User: A histidine sits on a loop at one side of this site, in a SPRY domain-containing SOCS box protein from Anaeramoeba flamelloides. The binder is an antibody Fv.

Target: MAEADEYDKGDMFDPKTCLGGVILSNKNRTAKTDNNSTGDMTVQGTKEYTTGVHEVKIKIDSGSGINWYVGVCRSGSKSVTYNSGNAYYFDVFCSSQSSSKVFSGRFSAYSNKCNTGTIVTIIIDMNKKELSFRKGNQDLGVAFTGLPEKVKISTQMRHKNRQLSIL

Starting design: VH: QVQLVQSGAEVKKPGASVKVSCKASGYTPDEYLDTWVRQAPGQGLEWMGWIYPEDGYTNYAQRLQGRVTMTTDTSTSTAYMELRSLRSDDTAVYYCARLDLLYDDDSDELYAPWGQGTLVTVSS VL: DIQMTQSPSSLSASVGDRVTITCRASQSIINSLNWYQQKPGKAPKLLISAGTTLQSGVPSRFSGSGSGTDFTLTISSLQPDDFATYYCQQDANGRWTFGQGTKLEIK

Structure prediction before any mutation:
Amino acid sequence: MAEADEYDKGDMFDPKTCLGGVILSNKNRTAKTDNNSTGDMTVQGTKEYTTGVHEVKIKIDSGSGINWYVGVCRSGSKSVTYNSGNAYYFDVFCSSQSSSKVFSGRFSAYSNKCNTGTIVTIIIDMNKKELSFRKGNQDLGVAFTGLPEKVKISTQMRHKNRQLSIL
Amino acid sequence: QVQLVQSGAEVKKPGASVKVSCKASGYTPDEYLDTWVRQAPGQGLEWMGWIYPEDGYTNYAQRLQGRVTMTTDTSTSTAYMELRSLRSDDTAVYYCARLDLLYDDDSDELYAPWGQGTLVTVSS
Amino acid sequence: DIQMTQSPSSLSASVGDRVTITCRASQSIINSLNWYQQKPGKAPKLLISAGTTLQSGVPSRFSGSGSGTDFTLTISSLQPDDFATYYCQQDANGRWTFGQGTKLEIK
């Protein structure tokens, strides 16, 4: 039985979790880099995922290049940078020939192709405690197993003129 | 097409620094990395690091951390690699390469032209 | 870092021979492997990207195969222009590593 409030509201970025100069807009569904800031910029979602299978679509609105991270974090975390140990990330655009996944600062090969598609689907299976991604229409497979009991959407950006949105 | 032309050969003493330039001509990709690789005489290729020219973000090989600085001047389309505190085992040919991050991204094809190389000799 | 082990380190062959060179990664790099050809005094030339993708202008006698940890470069019928040193290189994590090279010499 689906919960009407979850379907009706969708997820959004949580302003209280903005670190490093993230600017929110579009009813907190859009995050962009503050071009006056340097370093890593992170923001988390408001929804806490604990059971079931969920798909969250992130659109890359503007910007390209390196250091785009999308995924989930342990609920209640303050730091959710790629090296924090609290976040499970897909490295969206390739600085390399294949896509990477990253947890606790360790980058590993994840997918055999680097696509520049503008929509990334975060697939959160809290029944199996697995995290997977789709880029465009291409399923990339399971990236992480052994997820925490409670997770939230998490993103990290760097550099100027970067913007992404929860659809 | 992109062509990369590097500065000329250099002879240095131990303890000195060297700065090699790599000038690009032709089409400039929208997103790219400038990468540096060196090759000691009779040896294989060693990655030194890359720079993301948009804002100067770098990633250096761990062995060179603290001794290498990579920079760019986008107004002249030139990348620079500076290696400090030179030792005899830094004698090598130094190459730049430019990795086009968006080249043919619907296939596995890659575009990464290389410069001609710059011999740096470190001798006492 | 990801170690790349290339074999053999040197090889003698004749024009017309079929030649294979192998490369093994210390952990899975999926298909993030490039093959380069280098002639004395010249910069490396990219032959194969993503394990199998022949670069524009590279003769079709060159082919790459493999994925995960084990990769092979094949030259189906060796030509005089193919005597060179060959390197594999991985880029699965944004930090390149190269195999030690295979020197291919005329017999």

How does the antibody meet that histidine?

Expert: That is H159, and the VH CDR-H2 loop surrounds it and I66, while VL covers the S96 to S98 stretch and the strand from F107 to N112. Every structure and binding effect here comes from computation, not experiment. Numbering runs sequentially along each chain, and residues without a VH or VL label are the target's.

User: The starting design is the current lead. In it, VH E31 in CDR-H1 hydrogen-bonds to S64 and lies against G65, and VH W50 in CDR-H2 rests on I66. What is the predicted net effect of VH E31R with VH W50E?

Expert: A large net loss. The model cannot place this candidate reliably, so its contacts are unknown. Reversing one charge and putting an acid beside hydrophobic I66 could each be costly.

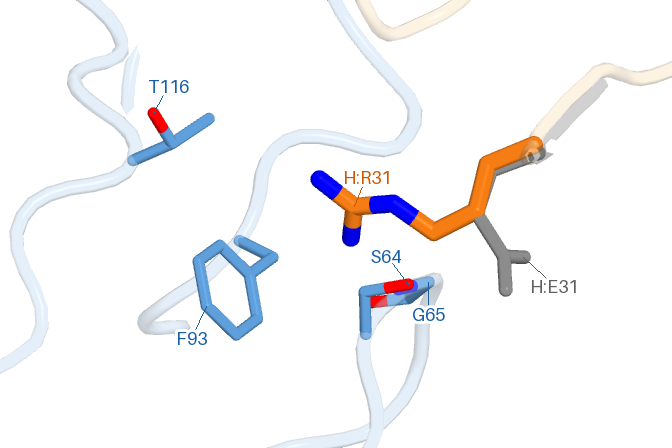
VH E31R overlaid on the lead's pose near S64 and G65, with the old side chain gray, the new one orange and target residues blue. Dashes in these pictures mark polar contacts in a single prediction; the text follows the consensus of the predictions, so the two can differ.

User: VH L101 in CDR-H3 leans on S95, and VL S28 in CDR-L1 grazes A109. What would you anticipate from VH L101T with VL S28K?

Expert: A decline in predicted binding. The threonine leaves S95 and only brushes K113, while the lysine still grazes A109. Other residues close in on S95, but VH Y57 loses I66, so the shorter side chain may unsettle the packing.

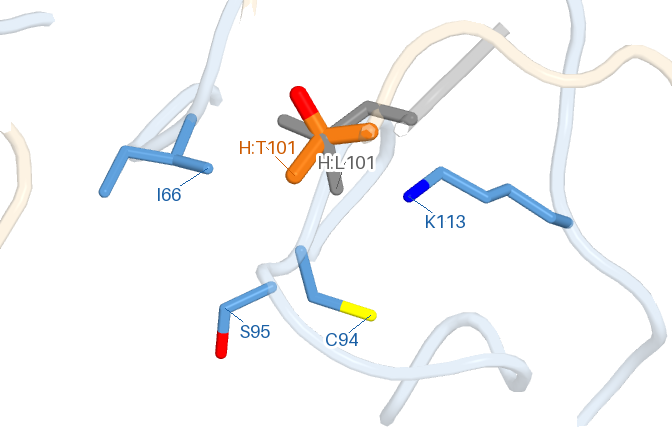
VH L101T with I66, C94, S95 and K113.

User: VH D55 in CDR-H2 hydrogen-bonds to H159 and sits against it, while VH L33 has no lasting contact. Up, down or flat after VH L33F with VH D55N?

Expert: Far down, by prediction, with no trustworthy pose. Asparagine keeps the aspartate's shape without its charge, which may matter beside a histidine, though the bulkier phenylalanine could also be responsible.

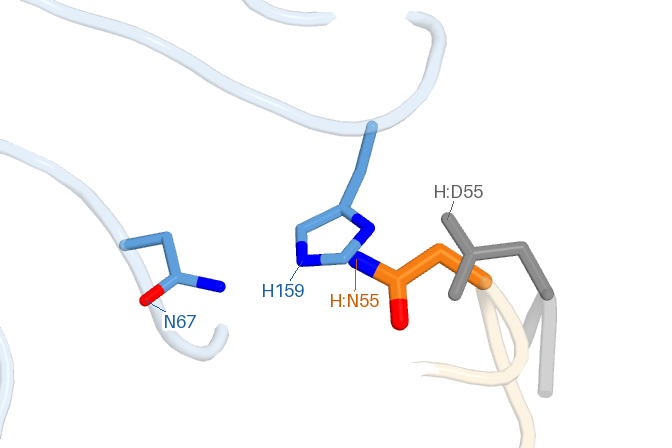
VH D55N overlaid on the lead's pose, with N67 and H159.

User: VH D106 and VH S107 in CDR-H3 both skim K113. What net effect is expected from VH D106A with VH S107G?

Expert: Essentially none is predicted, so the lead stays. Neither new residue holds a contact, and small shifts elsewhere include a backbone hydrogen bond from VH Y103 to N115. The old side chains probably contribute little.

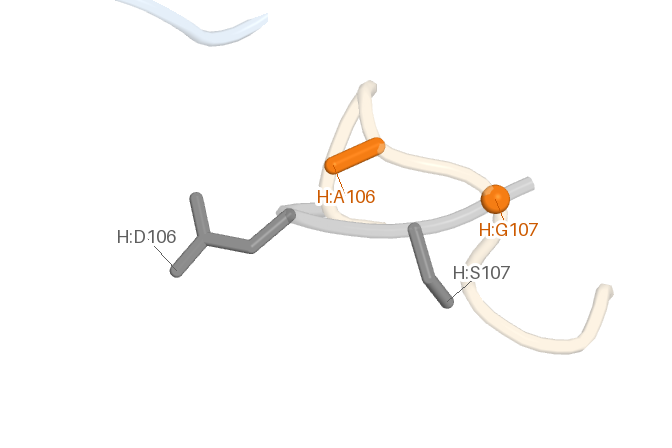
VH D106A and VH S107G, with the old binder overlaid on the new pose and no target residue near enough to draw.

User: What would you expect from VH D55T, at the H159 contact, with VH L102I, whose leucine brushes S64?

Expert: A steep predicted decline, and the binding mode is uncertain. Threonine is shorter and neutral, so it may serve H159 poorly, but the isoleucine's share is unknown.

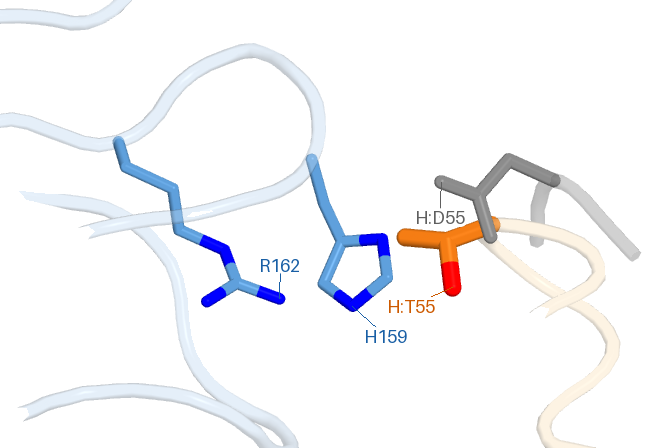
VH D55T overlaid on the lead's pose, with H159 and R162.

User: VH D105 in CDR-H3 lies against T116, and the backbone of VL A92 in CDR-L3 hydrogen-bonds to S100. Up, down or flat after VH D105W with VL A92V?

Expert: Up, in the prediction, and this candidate becomes the current lead. The tryptophan settles against K113, and the valine trades the S100 bond for contact with S108 and A109. Both add nonpolar surface, which plausibly helps, though neither is tested alone.

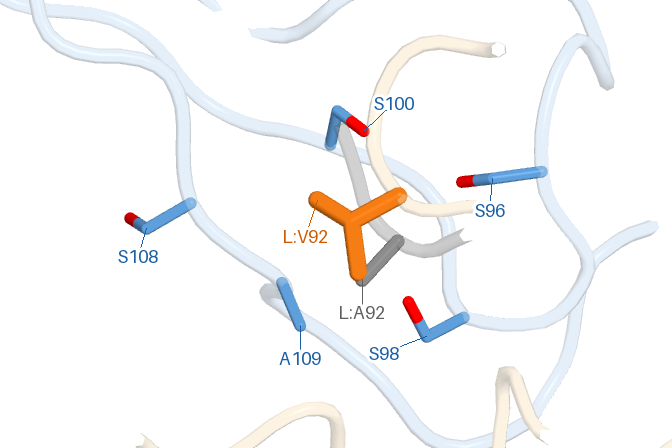
VL A92V with S96, S98, S100, S108 and A109.

User: In CDR-L1, VL I29 grazes S98 and A109, and VL S32 hydrogen-bonds to the side chain and backbone of S98. What is the net effect of VL I29H with VL S32N?

Expert: A large computed loss, with no dependable pose. Asparagine may be too big for the serine's close bonding geometry, or histidine may disturb the loop.

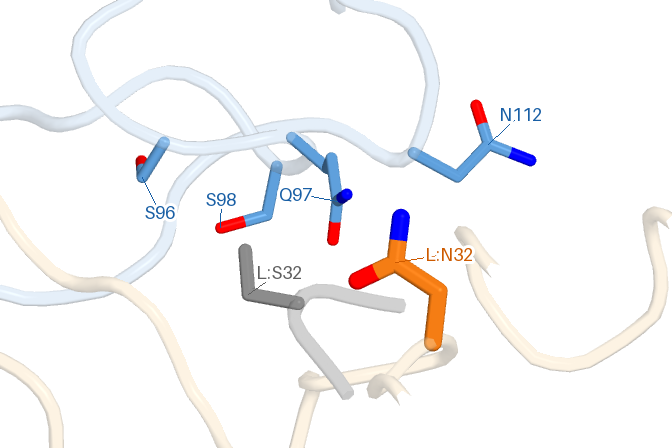
VL S32N overlaid on the lead's pose, with S96, Q97, S98 and N112.

User: VH Y57 in CDR-H2 spans I66, R158 and H159, beside the bond from VH D55 to H159. What do you anticipate from VH D55W with VH Y57L?

Expert: A sharp decline in modelled binding. The tryptophan lies against H159 and K160 without that bond, and the leucine only skims I66 and N67. VH E54 also loses a salt bridge to R162, and VH E31 its bond to S64. Nonpolar bulk seems a poor substitute for this polar and aromatic arrangement.

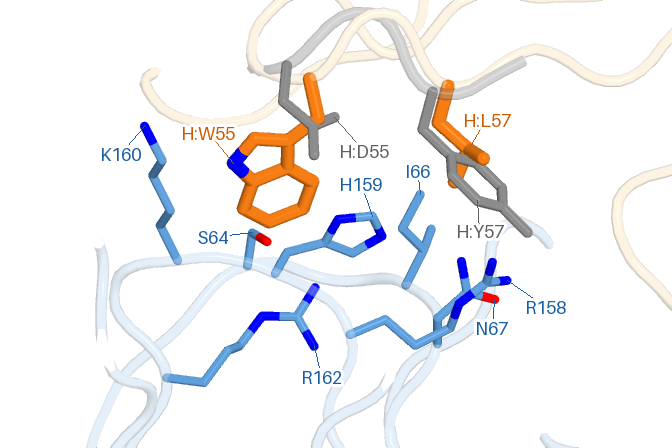
VH Y57L and VH D55W with I66, N67, R158, H159 and K160.

User: VL V92 rests on S108 and A109, and VH Y57 covers I66, R158 and H159. Up, down or flat after VH Y57D with VL V92S?

Expert: Far down, as predicted, and the complex is too uncertain to read. Both edits swap packing surface for a small polar group, a likely cost.

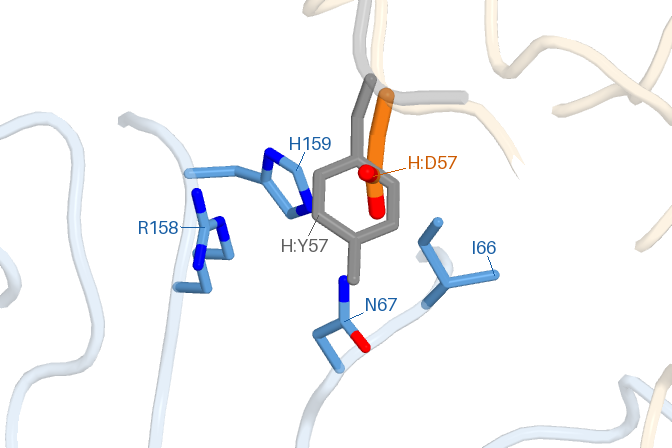
VH Y57D overlaid on the lead's pose, with I66, N67, R158 and H159.

User: VH Y52 in CDR-H2 presses against I66 and H159, and VL L33 brushes Q97. What net effect follows from VH Y52Q with VL L33Q?

Expert: A predicted net loss. Both glutamines make only glancing contact with those same partners. VL D91 gains hydrogen bonds to Q97, but they apparently cannot offset the missing ring and looser contacts at G65 and S108.

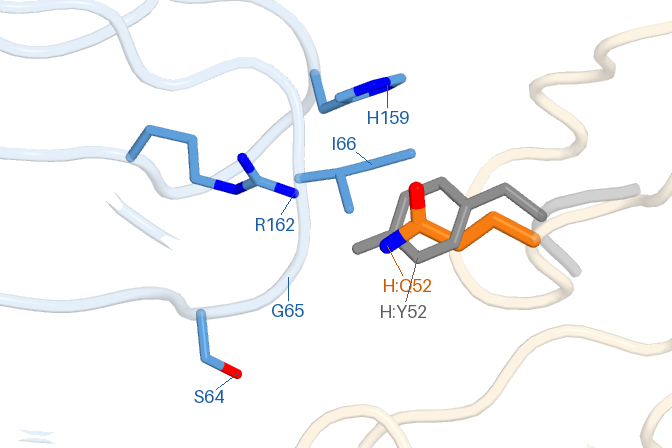
VH Y52Q with S64, G65, I66, H159 and R162.

User: VH W105 lies on K113, and VL N31 skims Q97, S98 and N112. What would you anticipate from VH W105Y with VL N31S?

Expert: Essentially no change in predicted binding, so the lead keeps its tryptophan. The tyrosine covers K113 and C114, and the serine grazes only Q97. Either aromatic ring appears to suit this spot.

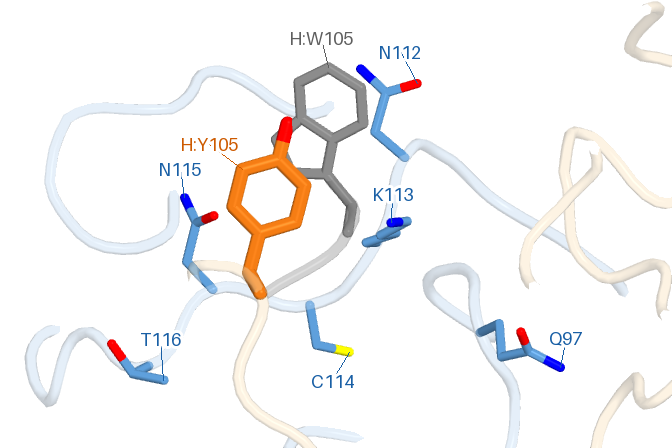
VH W105Y with N112, K113, C114 and T116.

User: VH Y103 in CDR-H3 brushes S95 and S96, and VL N93 in CDR-L3 sits against F107. Up, down or flat after VH Y103P with VL N93D?

Expert: Far down, by computation. The aspartate still meets F107, while the proline grazes F93, which VH L101 now contacts too. The contacts do not explain so large a drop. Proline may distort the loop, or the new charge may sit badly between F107 and the target's nearby D91.

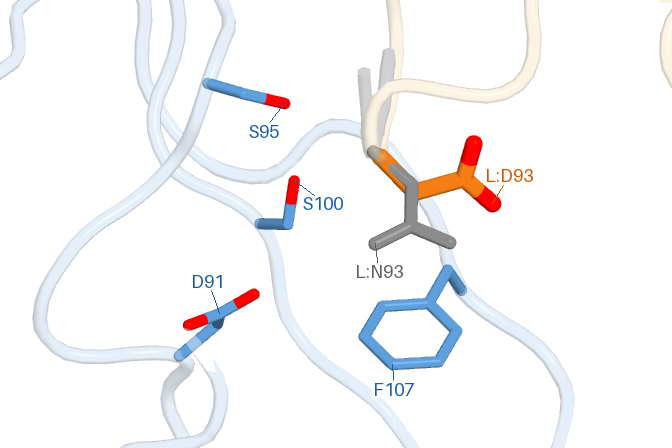
VL N93D with the target's D91, S95, S100 and F107.

User: What is the net effect of VH E31M, at the S64 and G65 contact, with VH Y57D, at the ring over I66, R158 and H159?

Expert: A large predicted loss, with no credible pose. Methionine cannot match the glutamate's hydrogen bonding. VH Y57D has now fared badly with different partners, which points toward the lost ring without isolating it.

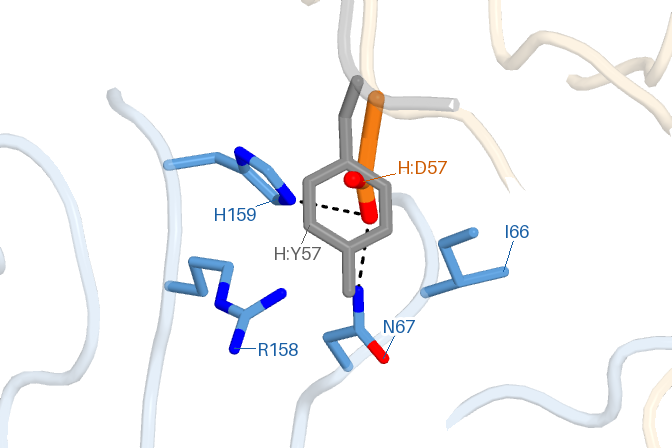
VH Y57D with I66, N67, R158 and H159.

User: What would you expect from VH Y52L, at the ring against I66 and H159, with VL I29V, whose isoleucine grazes S98 and A109?

Expert: A steep decline in predicted binding. Both new residues keep those contacts, but VH E31 slips from S64 and G65. Since glutamine also fares poorly at VH 52, the tyrosine's flat ring may help seat this side of the antibody.

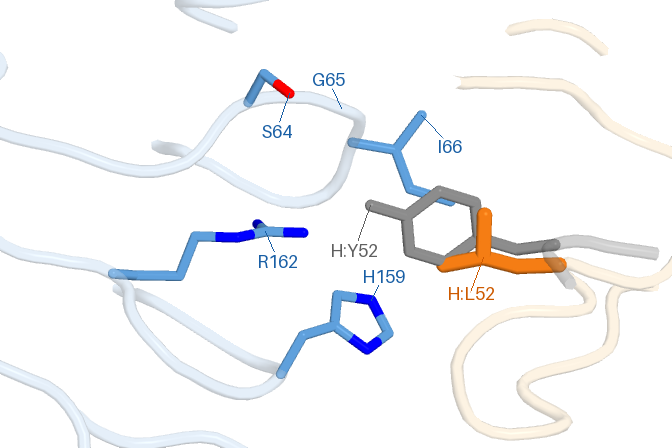
VH Y52L with S64, G65, I66, H159 and R162.

User: Up, down or flat after VH D55Q, at the bond to H159, with VL L33I, whose leucine skims Q97?

Expert: Far down in the prediction, without a reliable pose. Every replacement of VH D55 removes the charge and accompanies a large loss. That suggests a short acid suits H159, although each comes with a second edit.

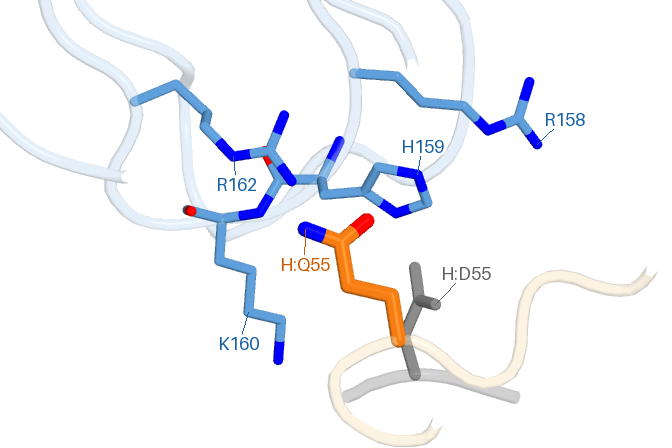
VH D55Q overlaid on the lead's pose, with R158, H159, K160 and R162.

User: VH D104 in CDR-H3 brushes T116, and VL I30 in CDR-L1 lies across S98 and the stretch from A109 to N112. What net effect is expected from VH D104A with VL I30F?

Expert: A predicted net gain, making this the current lead. The alanine has no lasting contact, and the phenylalanine covers S98, Y110, S111 and N112. VL S32 and VL D91 gain hydrogen bonds to S96, while VL V92 leaves S108. The ring may seat VL better against the strand, though shedding a little-used acid could also help.

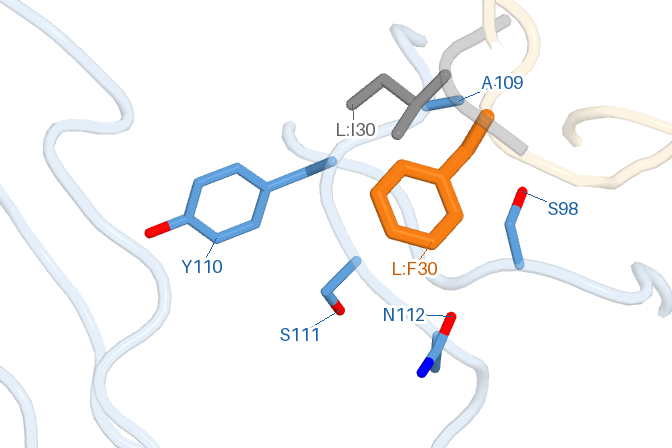
VL I30F with S98, A109, Y110, S111 and N112.

User: Which design is best overall?

Expert: The current lead, carrying VH D104A, VH D105W, VL I30F and VL A92V. Its predicted binding is far better than the start's, and its interface is modelled confidently, with VH W105 now against T116.

Final design: VH: QVQLVQSGAEVKKPGASVKVSCKASGYTPDEYLDTWVRQAPGQGLEWMGWIYPEDGYTNYAQRLQGRVTMTTDTSTSTAYMELRSLRSDDTAVYYCARLDLLYAWDSDELYAPWGQGTLVTVSS VL: DIQMTQSPSSLSASVGDRVTITCRASQSIFNSLNWYQQKPGKAPKLLISAGTTLQSGVPSRFSGSGSGTDFTLTISSLQPDDFATYYCQQDVNGRWTFGQGTKLEIK

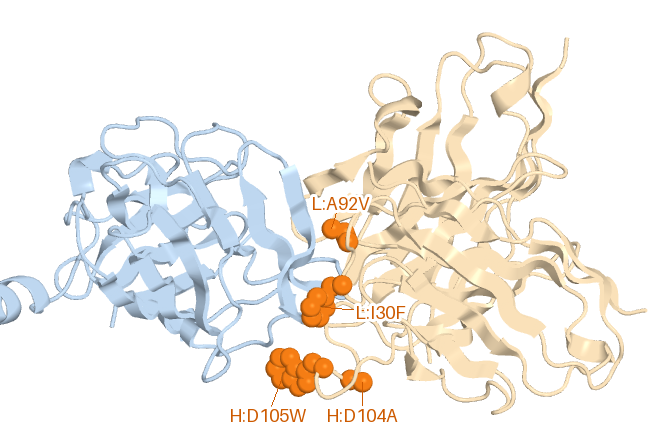
The whole final complex, with the target pale blue, the binder pale orange and side chains that differ from the start as orange spheres.

User: What does this target want from a binder?

Expert: Around I66 and H159, the predictions favor keeping the aromatic VH W50, VH Y52 and VH Y57, with a short acid at VH 55 and glutamate at VH 31 near S64 and G65. From S95 to S98, they favor leucine at VH 101 and hydrogen-bonding partners such as the small VL S32, with VL N34 and VL D91 completing the network. They also favor aromatic rings at VL 30, over Y110 to N112, and at VH 105, near K113 and T116. VH 106 and VH 107 appear tolerant.

They disfavor removing the CDR-H2 rings, neutralizing VH D55, enlarging VL S32, and combining a proline at VH 103 with an acid beside F107. Because the edits come in pairs, each preference for a single position remains an inference.